# An antibody interface with acylphosphatase

Acylphosphatase is a small enzyme that hydrolyses acyl phosphates. The site considered here spanned a helix and nearby loops, where charged side chains flanked a patch of tryptophan, valine and proline.

Target sequence: MYMRKRAHVLISGRVQGVWFRVNTKDRAQQLGVKGWVRNTPDGKVEALFEGEEEGVKQMIEWCREGPPLAKVSEVKVKWEEPENDFKGFSIRY

Starting antibody Fv: VH: QVQLVQSGAEVKKPGASVKVSCKGSGYTFTGFYIHWVRQAPGQRLEWIGEIFPLNSDTKYNQKFKGRVTLTVDISASTAYMELSSLRSEDTAVYYCARAFDPDDGENPMAIWGQGTLVTVSS VL: DVVMTQSPLSLPVTPGEPASISCRSSQSLSYEGKSRYLNWYLQKPGQSPQLLIYGLSNRASGVPDRFSGSGSGTDFTLKISRVEAEDVGVYYCMQGYQYPLTFGQGTKVEIK

Here is the predicted structure of the unmutated complex.
């Protein structure tokens, strides 16, 4: 029985304007992870990942590197109780 | 609505410096990268660098290493590009452009200033 | 630096006919199987550049559907299905994969 997990993630650095959100969505879809990603007004990327524990962990590890032009300085992770509210993974505006 | 308005043309001698301004209006200035690109007469577009106004995070084309400085004045919604030790080959039109914003994935460098001609002549 | 090479450099066209511009990069622009880092700009005579196509194949706001972008890896193409007189100018491809961001030489499109 695989454990389901939910992580609320805040990503700092050179992370907006580098296709971060689109690449987050692509990887989440590949890993079967659900939730959302958005740009924050203070220049960060915020995401919510929910799915099988290993998939969520892989999403978080990818966020530490990010897409080609990104320079990630910090990834804050807050683990939460899974709620199974999401049908897929979306970019929020 | 959204506009980038640049300072006027400059004539400089070799060895001098030039500082071009780019005033943004109609949007939240701190939320978008400002790119700088130049075009010498008859030549391709050349990327100089970029700055994120909220935190002044910058990236420069190594070709201009040590000669270019990008800055912002948030209170004036204005970005600046200063190029020092000018040479005749720096004669070009200099553009500012608002950065790609991946909120919806649609607009990398979509809004350009009108261009600023910098002429370097003896 | 990633070198972007366009072909042809000059493209005389007849209005109503299709046109095609090639852009080749000196290294692959693919990231995890997707080639999103290729953009096209049009600089009309006497104007600032304008974004035409971003992320390989997405038309910028207000760009007519006669423009389309495609490609992968190192080979990319801009197509104009029916050239109109207003399409004259210099077309540039640009890669956003790796710093510094680099442009092709330009392809000058003009009416025969």
């Amino acid at each position: 029985m695989y454990m389901r997990k939910r992580a609320h993630v805040l990503i700092s650095g050179r992370v907006q304007g580098v296709w971060f959100r689109v690449n987050t969505k692509d990887r989440a879809q590949q890993l079967g992870v659900k939730g959302w990603v958005r740009n924050t007004p203070d220049g960060k990327v915020e995401a919510l990942f929910e799915g099988e524990e290993e998939g969520v962990k892989q999403m978080i590890e990818w966020c530490r590197e990010g897409p080609p032009l990104a320079k990630v300085s910090e990834v804050k992770v807050k683990w939460e109780e899974p709620e199974n509210d999401f049908k897929g993974f979306s970019i929020r505006y | 609505q959204v506009q980038l308005v640049q300072s006027g043309a400059e004539v400089k001698k070799p060895g001098a410096s030039v500082k071009v301004s780019c005033k943004g209006s109609g949007y939240t200035f701190t939320g978008f990268y400002i790119h700088w690109v130049r075009q010498a007469p008859g030549q391709r577009l050349e990327w100089i660098g970029e700055i994120f106004p909220l935190n002044s995070d910058t990236k420069y084309n190594q070709k201009f290493k040590g000669r270019v400085t990008l800055t912002v004045d948030i209170s004036a919604s204005t970005a600046y590009m200063e190029l020092s030790s000018l040479r005749s080959e720096d004669t070009a039109v200099y553009y500012c452009a608002r950065a790609f914003d991946p909120d919806d994935g649609e607009n990398p460098m979509a809004i350009w200033g009108q261009g600023t001609l910098v002429t370097v002549s003896s | 630096d990633v070198v972007m090479t366009q072909s042809p450099l000059s493209l005389p066209v007849t209005p109503g006919e299709p046109a095609s511009i090639s852009c080749r990069s000196s290294q692959s622009l693919s990231y995890e199987g997707k080639s999103r880092y290729l953009n096209w700009y049009l600089q009309k005579p006497g104007q600032s550049p304008q974004l035409l196509i971003y992320g390989l194949s997405n038309r910028a706001s207000g760009v007519p559907d006669r423009f389309s972008g495609s490609g992968s890896g190192t080979d990319f193409t801009l197509k104009i299905s029916r050239v109109e007189a207003e399409d004259v100018g210099v077309y540039y491809c640009m890669q956003g994969y790796q710093y510094p961001l680099t442009f092709g030489q330009g392809t000058k499109v003009e009416i025969k």

All structures and effects described here were predicted, and none rested on a binding measurement. Residues are numbered sequentially along each chain, not by an antibody scheme.

At the start, heavy-chain carboxylates paired with target Arg14 and Arg21, while the light chain lay against target Trp19, Asn23 and Pro68. Each mutant was made from, and compared with, the best design so far, called the parent sequence.

## The light-chain loops and the base of CDR-H3

Heavy-chain F100P with light-chain E32G and Y99D left predicted binding about unchanged and was not kept. In CDR-L3, Tyr99 had hydrogen-bonded to target Arg14 and packed against it and Leu69, whereas aspartate offered a salt bridge to Arg14. Light-chain Gly32 gave up a bridge to target Arg27, and heavy-chain position 100 had no steady contact either way. Heavy-chain Asp57 lost its bridge to target Arg14 as heavy-chain Glu106 gained one to Arg21, so gains may have offset losses.

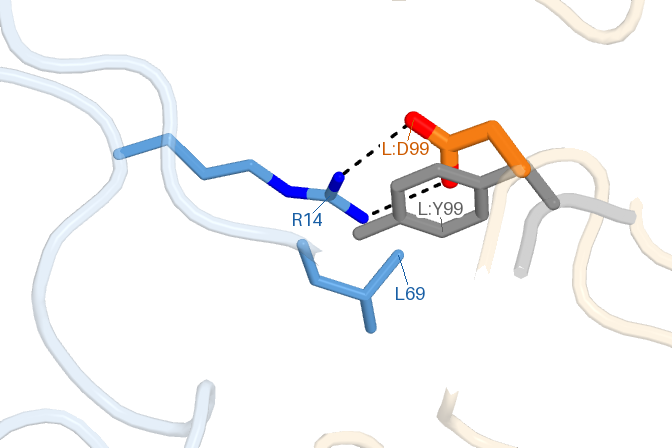
Light-chain Y99D near target Arg14 and Leu69, with the old side chain gray, the new one orange and target residues blue. Throughout, dashed lines are the polar contacts of just the one model drawn; a bond that most other predictions lack is treated as absent in the text.

Predicted affinity fell sharply with light-chain Y31H, Y37F and Y99D, and no reliable complex emerged. In CDR-L1, Tyr31 had hydrogen-bonded to target Trp62 and lain against Asn23, Pro67 and Pro68. Its neighbor Tyr37 had covered target Trp19 and Pro68 while bonding to Asn23. Since Y99D had been tolerated in other company, the smaller ring at 31 and the missing hydroxyl at 37 were the likelier causes.

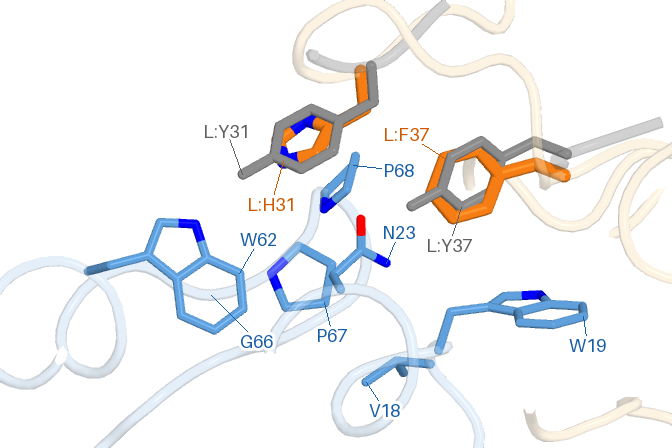
Light-chain Y31H and Y37F near target Trp19, Asn23, Trp62 and Pro68.

Light-chain G55Y, in CDR-L2, was predicted to be severely damaging. Glycine had only grazed target Trp19, and the mutant could not be placed with confidence. There may have been no room for a ring, or the loop may have needed glycine's backbone freedom.

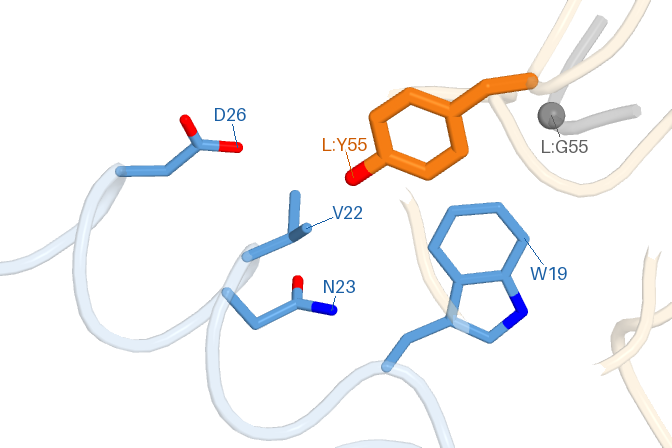
Light-chain G55Y near target Trp19, Val22, Asn23 and Asp26.

Light-chain Y31M greatly reduced predicted binding, leaving the arrangement of the complex uncertain. Methionine is hydrophobic, but it has neither a flat ring to lay against target Pro67 and Pro68 nor a hydroxyl for Trp62. Hydrophobicity alone seemed insufficient here.

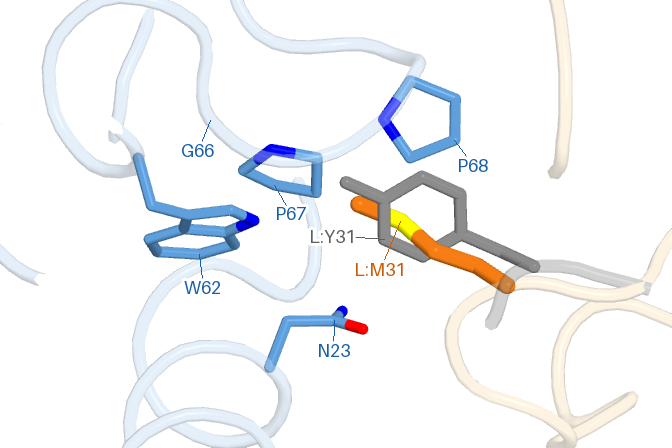
Light-chain Y31M near target Asn23, Trp62, Pro67 and Pro68.

Heavy-chain F100Y was predicted to be tolerated, without enough benefit to replace the parent sequence. Neither ring at this CDR-H3 position touched the target steadily, so the added hydroxyl had no partner there. Elsewhere, light-chain Tyr31 gained a hydrogen bond to the backbone of target Gly66.

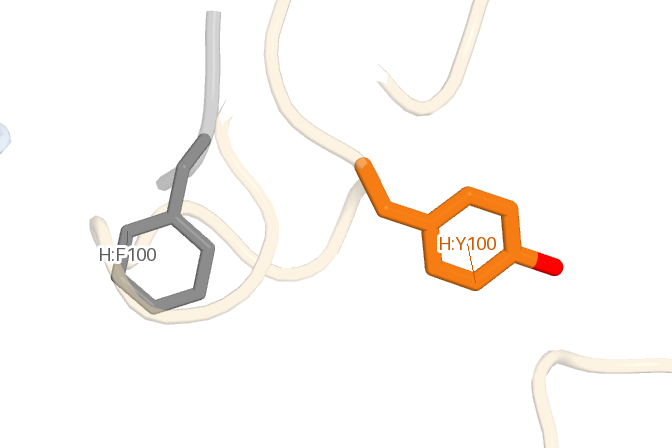
Heavy-chain F100Y, with the old binder laid onto the new pose and no target residue close enough to draw.

## Around the target helix and its aspartate

Light-chain R36F was expected to hurt binding. In CDR-L1, Arg36 had rested on target Trp19 and Val22 and formed a salt bridge with Asp26. The mutant gave no dependable structure, but phenylalanine's inability to pair with a carboxylate was a plausible cause.

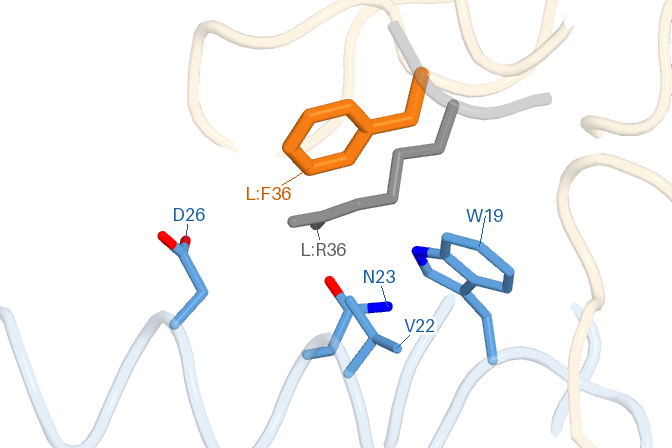
Light-chain R36F near target Trp19, Val22 and Asp26.

Heavy-chain G105Y with light-chain Y31G and L101D was predicted to destabilize the complex strongly, and its geometry was unresolved. Y31G removed the ring that had covered the target prolines. Heavy-chain Gly105 and light-chain Leu101 had only brushed target Trp19 and Leu69, respectively, though added bulk or charge beside those hydrophobic residues could also have contributed.

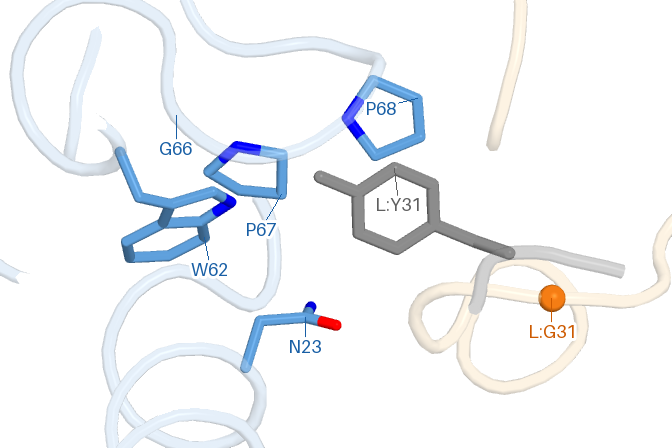
Light-chain Y31G, laid onto the earlier design's pose, near target Trp62, Pro67 and Pro68.

With heavy-chain A99G and F100G plus light-chain R36Y, predicted binding was essentially unchanged, and the parent sequence stayed. Neither heavy-chain position had a steady contact before or after. Light-chain Tyr36 kept the packing on target Trp19 and Val22 and replaced the salt bridge to Asp26 with a hydrogen bond. The contrast with phenylalanine suggested that a polar tip mattered more than a full charge.

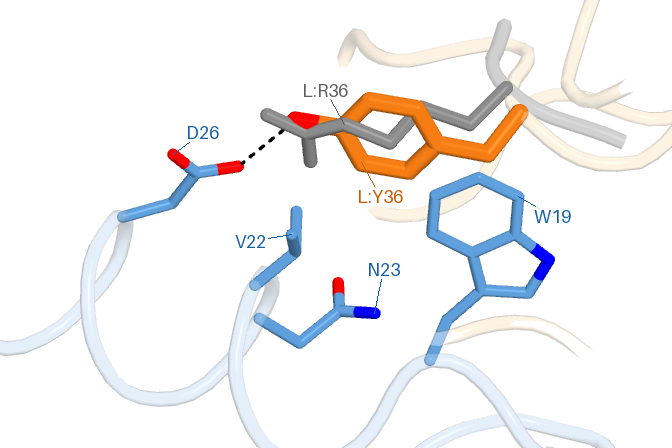
Light-chain R36Y near target Trp19, Val22 and Asp26.

Light-chain R36T caused a steep fall in predicted affinity, with no trustworthy binding mode. Threonine has a hydroxyl too, but it was probably too short to cover target Trp19 and Val22 and still reach Asp26.

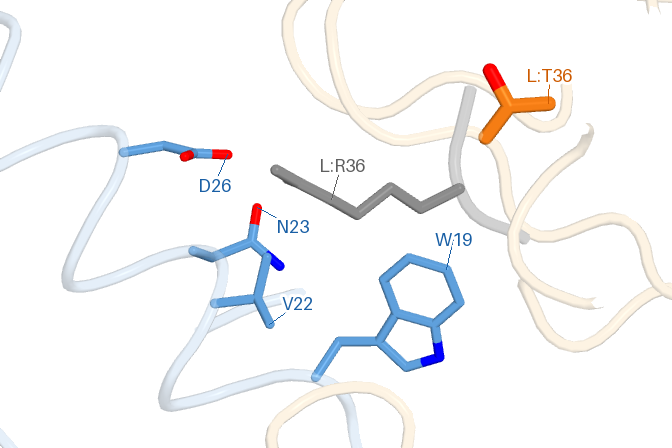
Light-chain R36T near target Trp19, Val22 and Asp26.

Heavy-chain D57W with light-chain R36Y and Q98F was predicted to be highly damaging, and the new contacts could not be established. In CDR-H2, tryptophan removed the charge that had paired with target Arg14 and added considerable bulk. Light-chain Gln98 had made only glancing contact with target Leu69. The earlier tolerance of R36Y pointed toward these other two mutations without separating them.

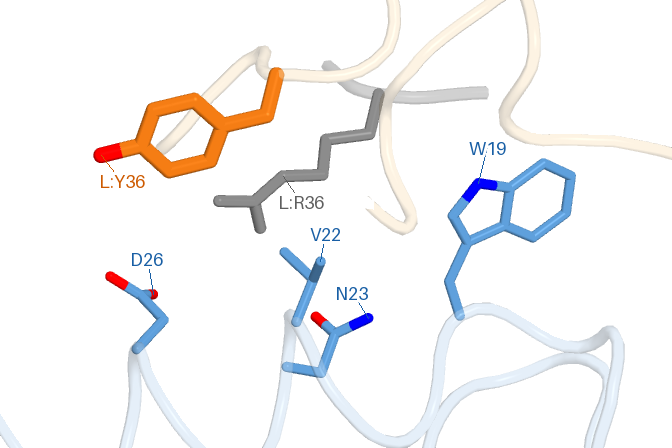
Light-chain R36Y beside target Trp19, Val22, Asn23 and Asp26.

Light-chain R36G, Y54K and Y99K together were expected to hurt badly, and they yielded no convincing complex. Gly36 had no side chain to offer target Trp19 or Asp26, while Lys99 put a positive charge where tyrosine had met target Arg14. Either could explain the loss, as might the change at framework Tyr54, although that residue had lacked steady contact.

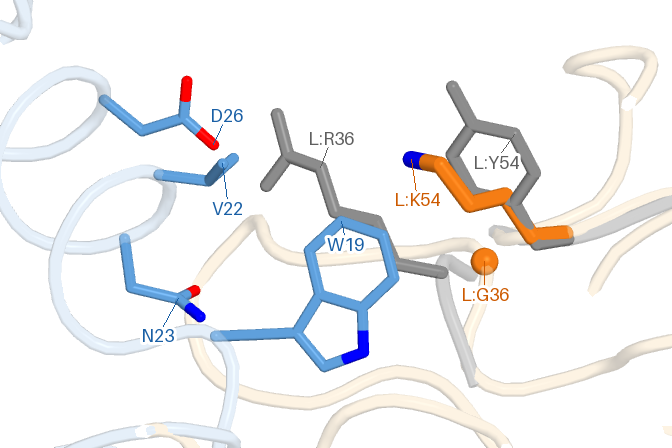
Light-chain R36G and Y54K, laid onto the earlier design's pose, near target Trp19, Val22 and Asp26.

## The loops around target Trp19

Heavy-chain G105P improved predicted binding and became the parent sequence. Where glycine had skimmed target Trp19, proline packed against Tyr93. Nearby in CDR-H3, Pro102 and Asp103 gained packing on target Trp19, and Asp103 also on Val22. In exchange, Pro102 lost its backbone hydrogen bond to target Arg21, and Asp103 its packing on Tyr93. Proline restricts the backbone and may have favored a loop shape that suited the hydrophobic patch.

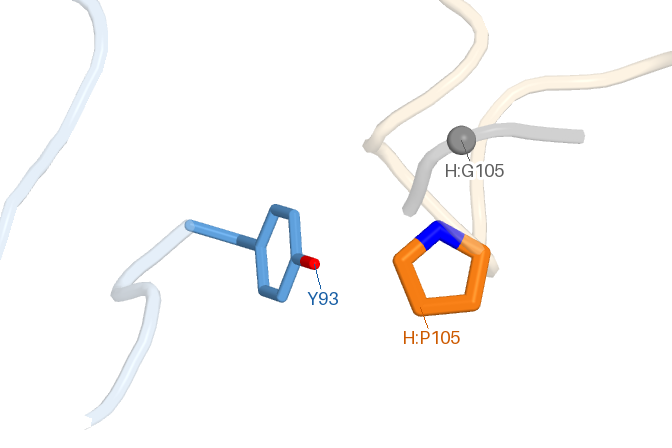
Heavy-chain G105P near target Tyr93, with the old binder laid onto the new pose.

Heavy-chain A110S with light-chain E32K and G96E was predicted to be advantageous, and all three were carried forward. In CDR-L3, Gly96 had scarcely reached target Leu69, whereas glutamate hydrogen-bonded to Trp19, whose indole NH suits an acceptor. Light-chain Lys32 gave up the salt bridge to target Arg27 for faint contact with Gln30, Trp62 and Glu65, and neighboring Tyr31 gained a hydrogen bond to target Glu65. Heavy-chain position 110 had no steady contact in either form. No single mutation could be credited.

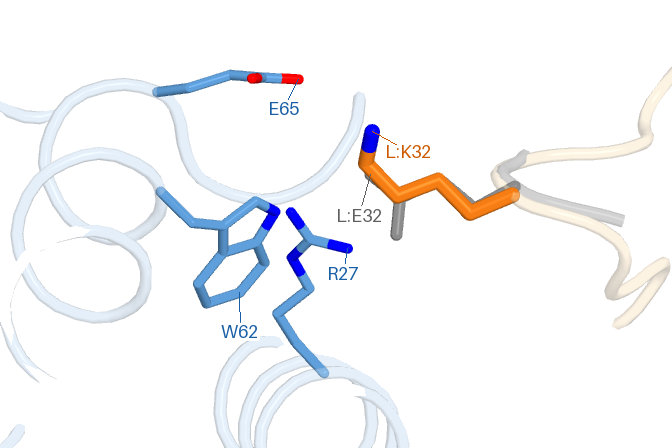
Light-chain E32K near target Arg27, Trp62 and Glu65.

Predicted binding was greatly reduced by light-chain Y37W. Tryptophan still packed against target Trp19 and Pro68, but the hydrogen bond to Asn23 disappeared, as did the packing of light-chain Tyr31 on that residue. A hydrogen bond gained between heavy-chain Tyr33 and target Arg14 did not compensate. A well-placed hydroxyl appeared to be worth more than a larger ring.

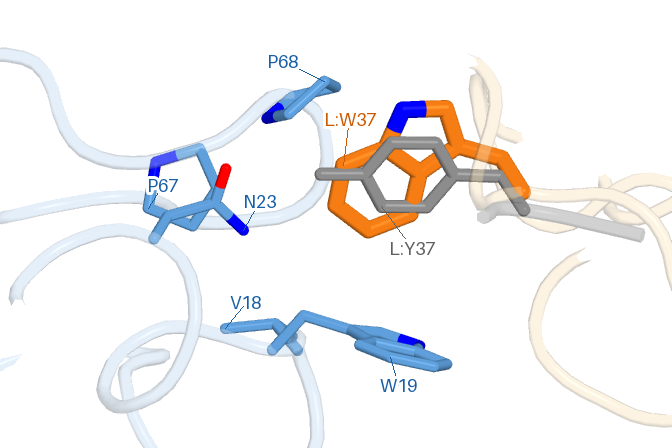
Light-chain Y37W near target Trp19, Asn23 and Pro68.

## Loop positions behind the contact surface

Predicted affinity rose with heavy-chain F29D and F100I plus light-chain S35N, and this mutant became the parent sequence. These positions, in CDR-H1, CDR-H3 and CDR-L1, had no steady target contact before or after. Elsewhere, heavy-chain Tyr33 gained a hydrogen bond to target Arg14, heavy-chain Phe52 packed against target Gln16, and light-chain Lys32 formed a salt bridge with target Glu65. The loops may have shifted, though the responsible mutation was not isolated.

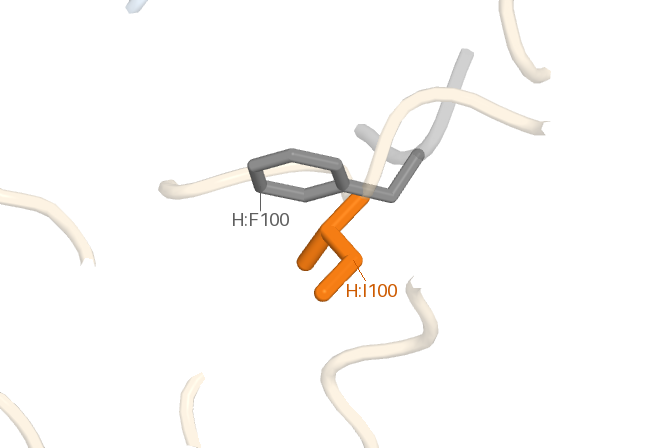
Heavy-chain F100I, with no target residue close enough to draw.

Light-chain S30T left predicted binding much the same and was not retained. Neither serine nor threonine engaged the target steadily from this CDR-L1 position, so the extra methyl group apparently had little to act on.

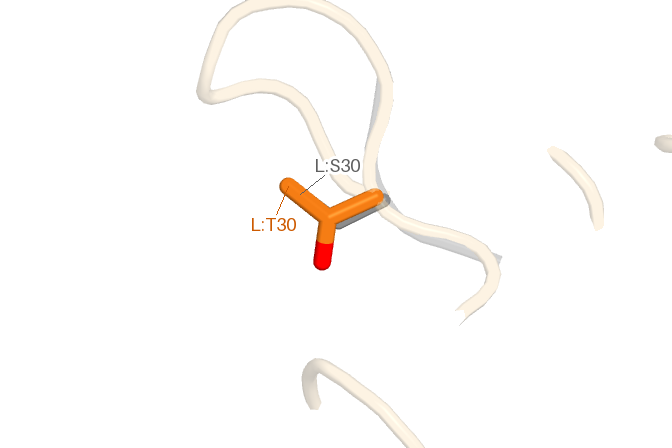
Light-chain S30T, with no target residue near enough to show.

Heavy-chain P108N was predicted to stabilize the complex and was kept. Neither residue made a steady target contact from this part of CDR-H3. Heavy-chain Pro105 regained packing on target Tyr93, which had lapsed in the parent sequence, while heavy-chain Tyr33 lost its hydrogen bond to target Arg14. This exchange did not clearly explain the gain.

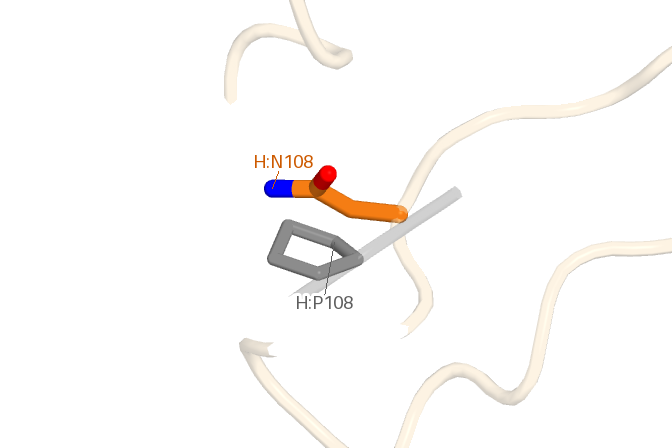
Heavy-chain P108N, with no target residue close enough to draw.

## The interface as a whole

That mutant was the best design overall, with a confidently modelled interface and predicted binding far better than at the start. It carried heavy-chain F29D, F100I, G105P, P108N and A110S, and light-chain E32K, S35N and G96E.

Final antibody Fv: VH: QVQLVQSGAEVKKPGASVKVSCKGSGYTDTGFYIHWVRQAPGQRLEWIGEIFPLNSDTKYNQKFKGRVTLTVDISASTAYMELSSLRSEDTAVYYCARAIDPDDPENNMSIWGQGTLVTVSS VL: DVVMTQSPLSLPVTPGEPASISCRSSQSLSYKGKNRYLNWYLQKPGQSPQLLIYGLSNRASGVPDRFSGSGSGTDFTLKISRVEAEDVGVYYCMQEYQYPLTFGQGTKVEIK

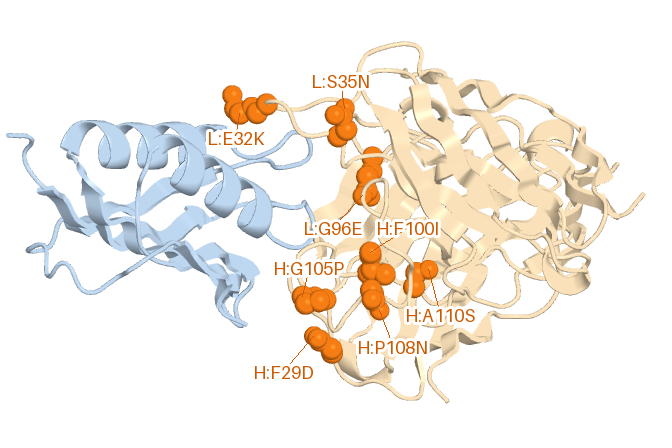
The final complex, with the target pale blue, the binder pale orange and side chains that differ from the start as orange spheres.

The predictions favored light-chain side chains that combined packing with a polar tip: tyrosine at 31 against the target prolines, Trp62 and Glu65, and tyrosine at 37 against target Trp19 and Asn23. Position 36 seemed to need both length and a donor for target Asp26, supplied by arginine or, in one combination, tyrosine. Light-chain Glu96 and Lys32, which arrived together, complemented target Trp19 and Glu65.

In the heavy chain, the models favored carboxylates facing the target arginines, Asp57 for Arg14 and Asp101 and Asp103 for Arg21, with prolines at 102 and 105 against target Trp19 and Tyr93. In the light chain, they argued against replacing Tyr31 or Tyr37, putting a short or purely nonpolar residue at 36, or adding a bulky ring at 55. Predicted gains came with those anchors intact, through changes at the edges of the interface and in the loops behind it.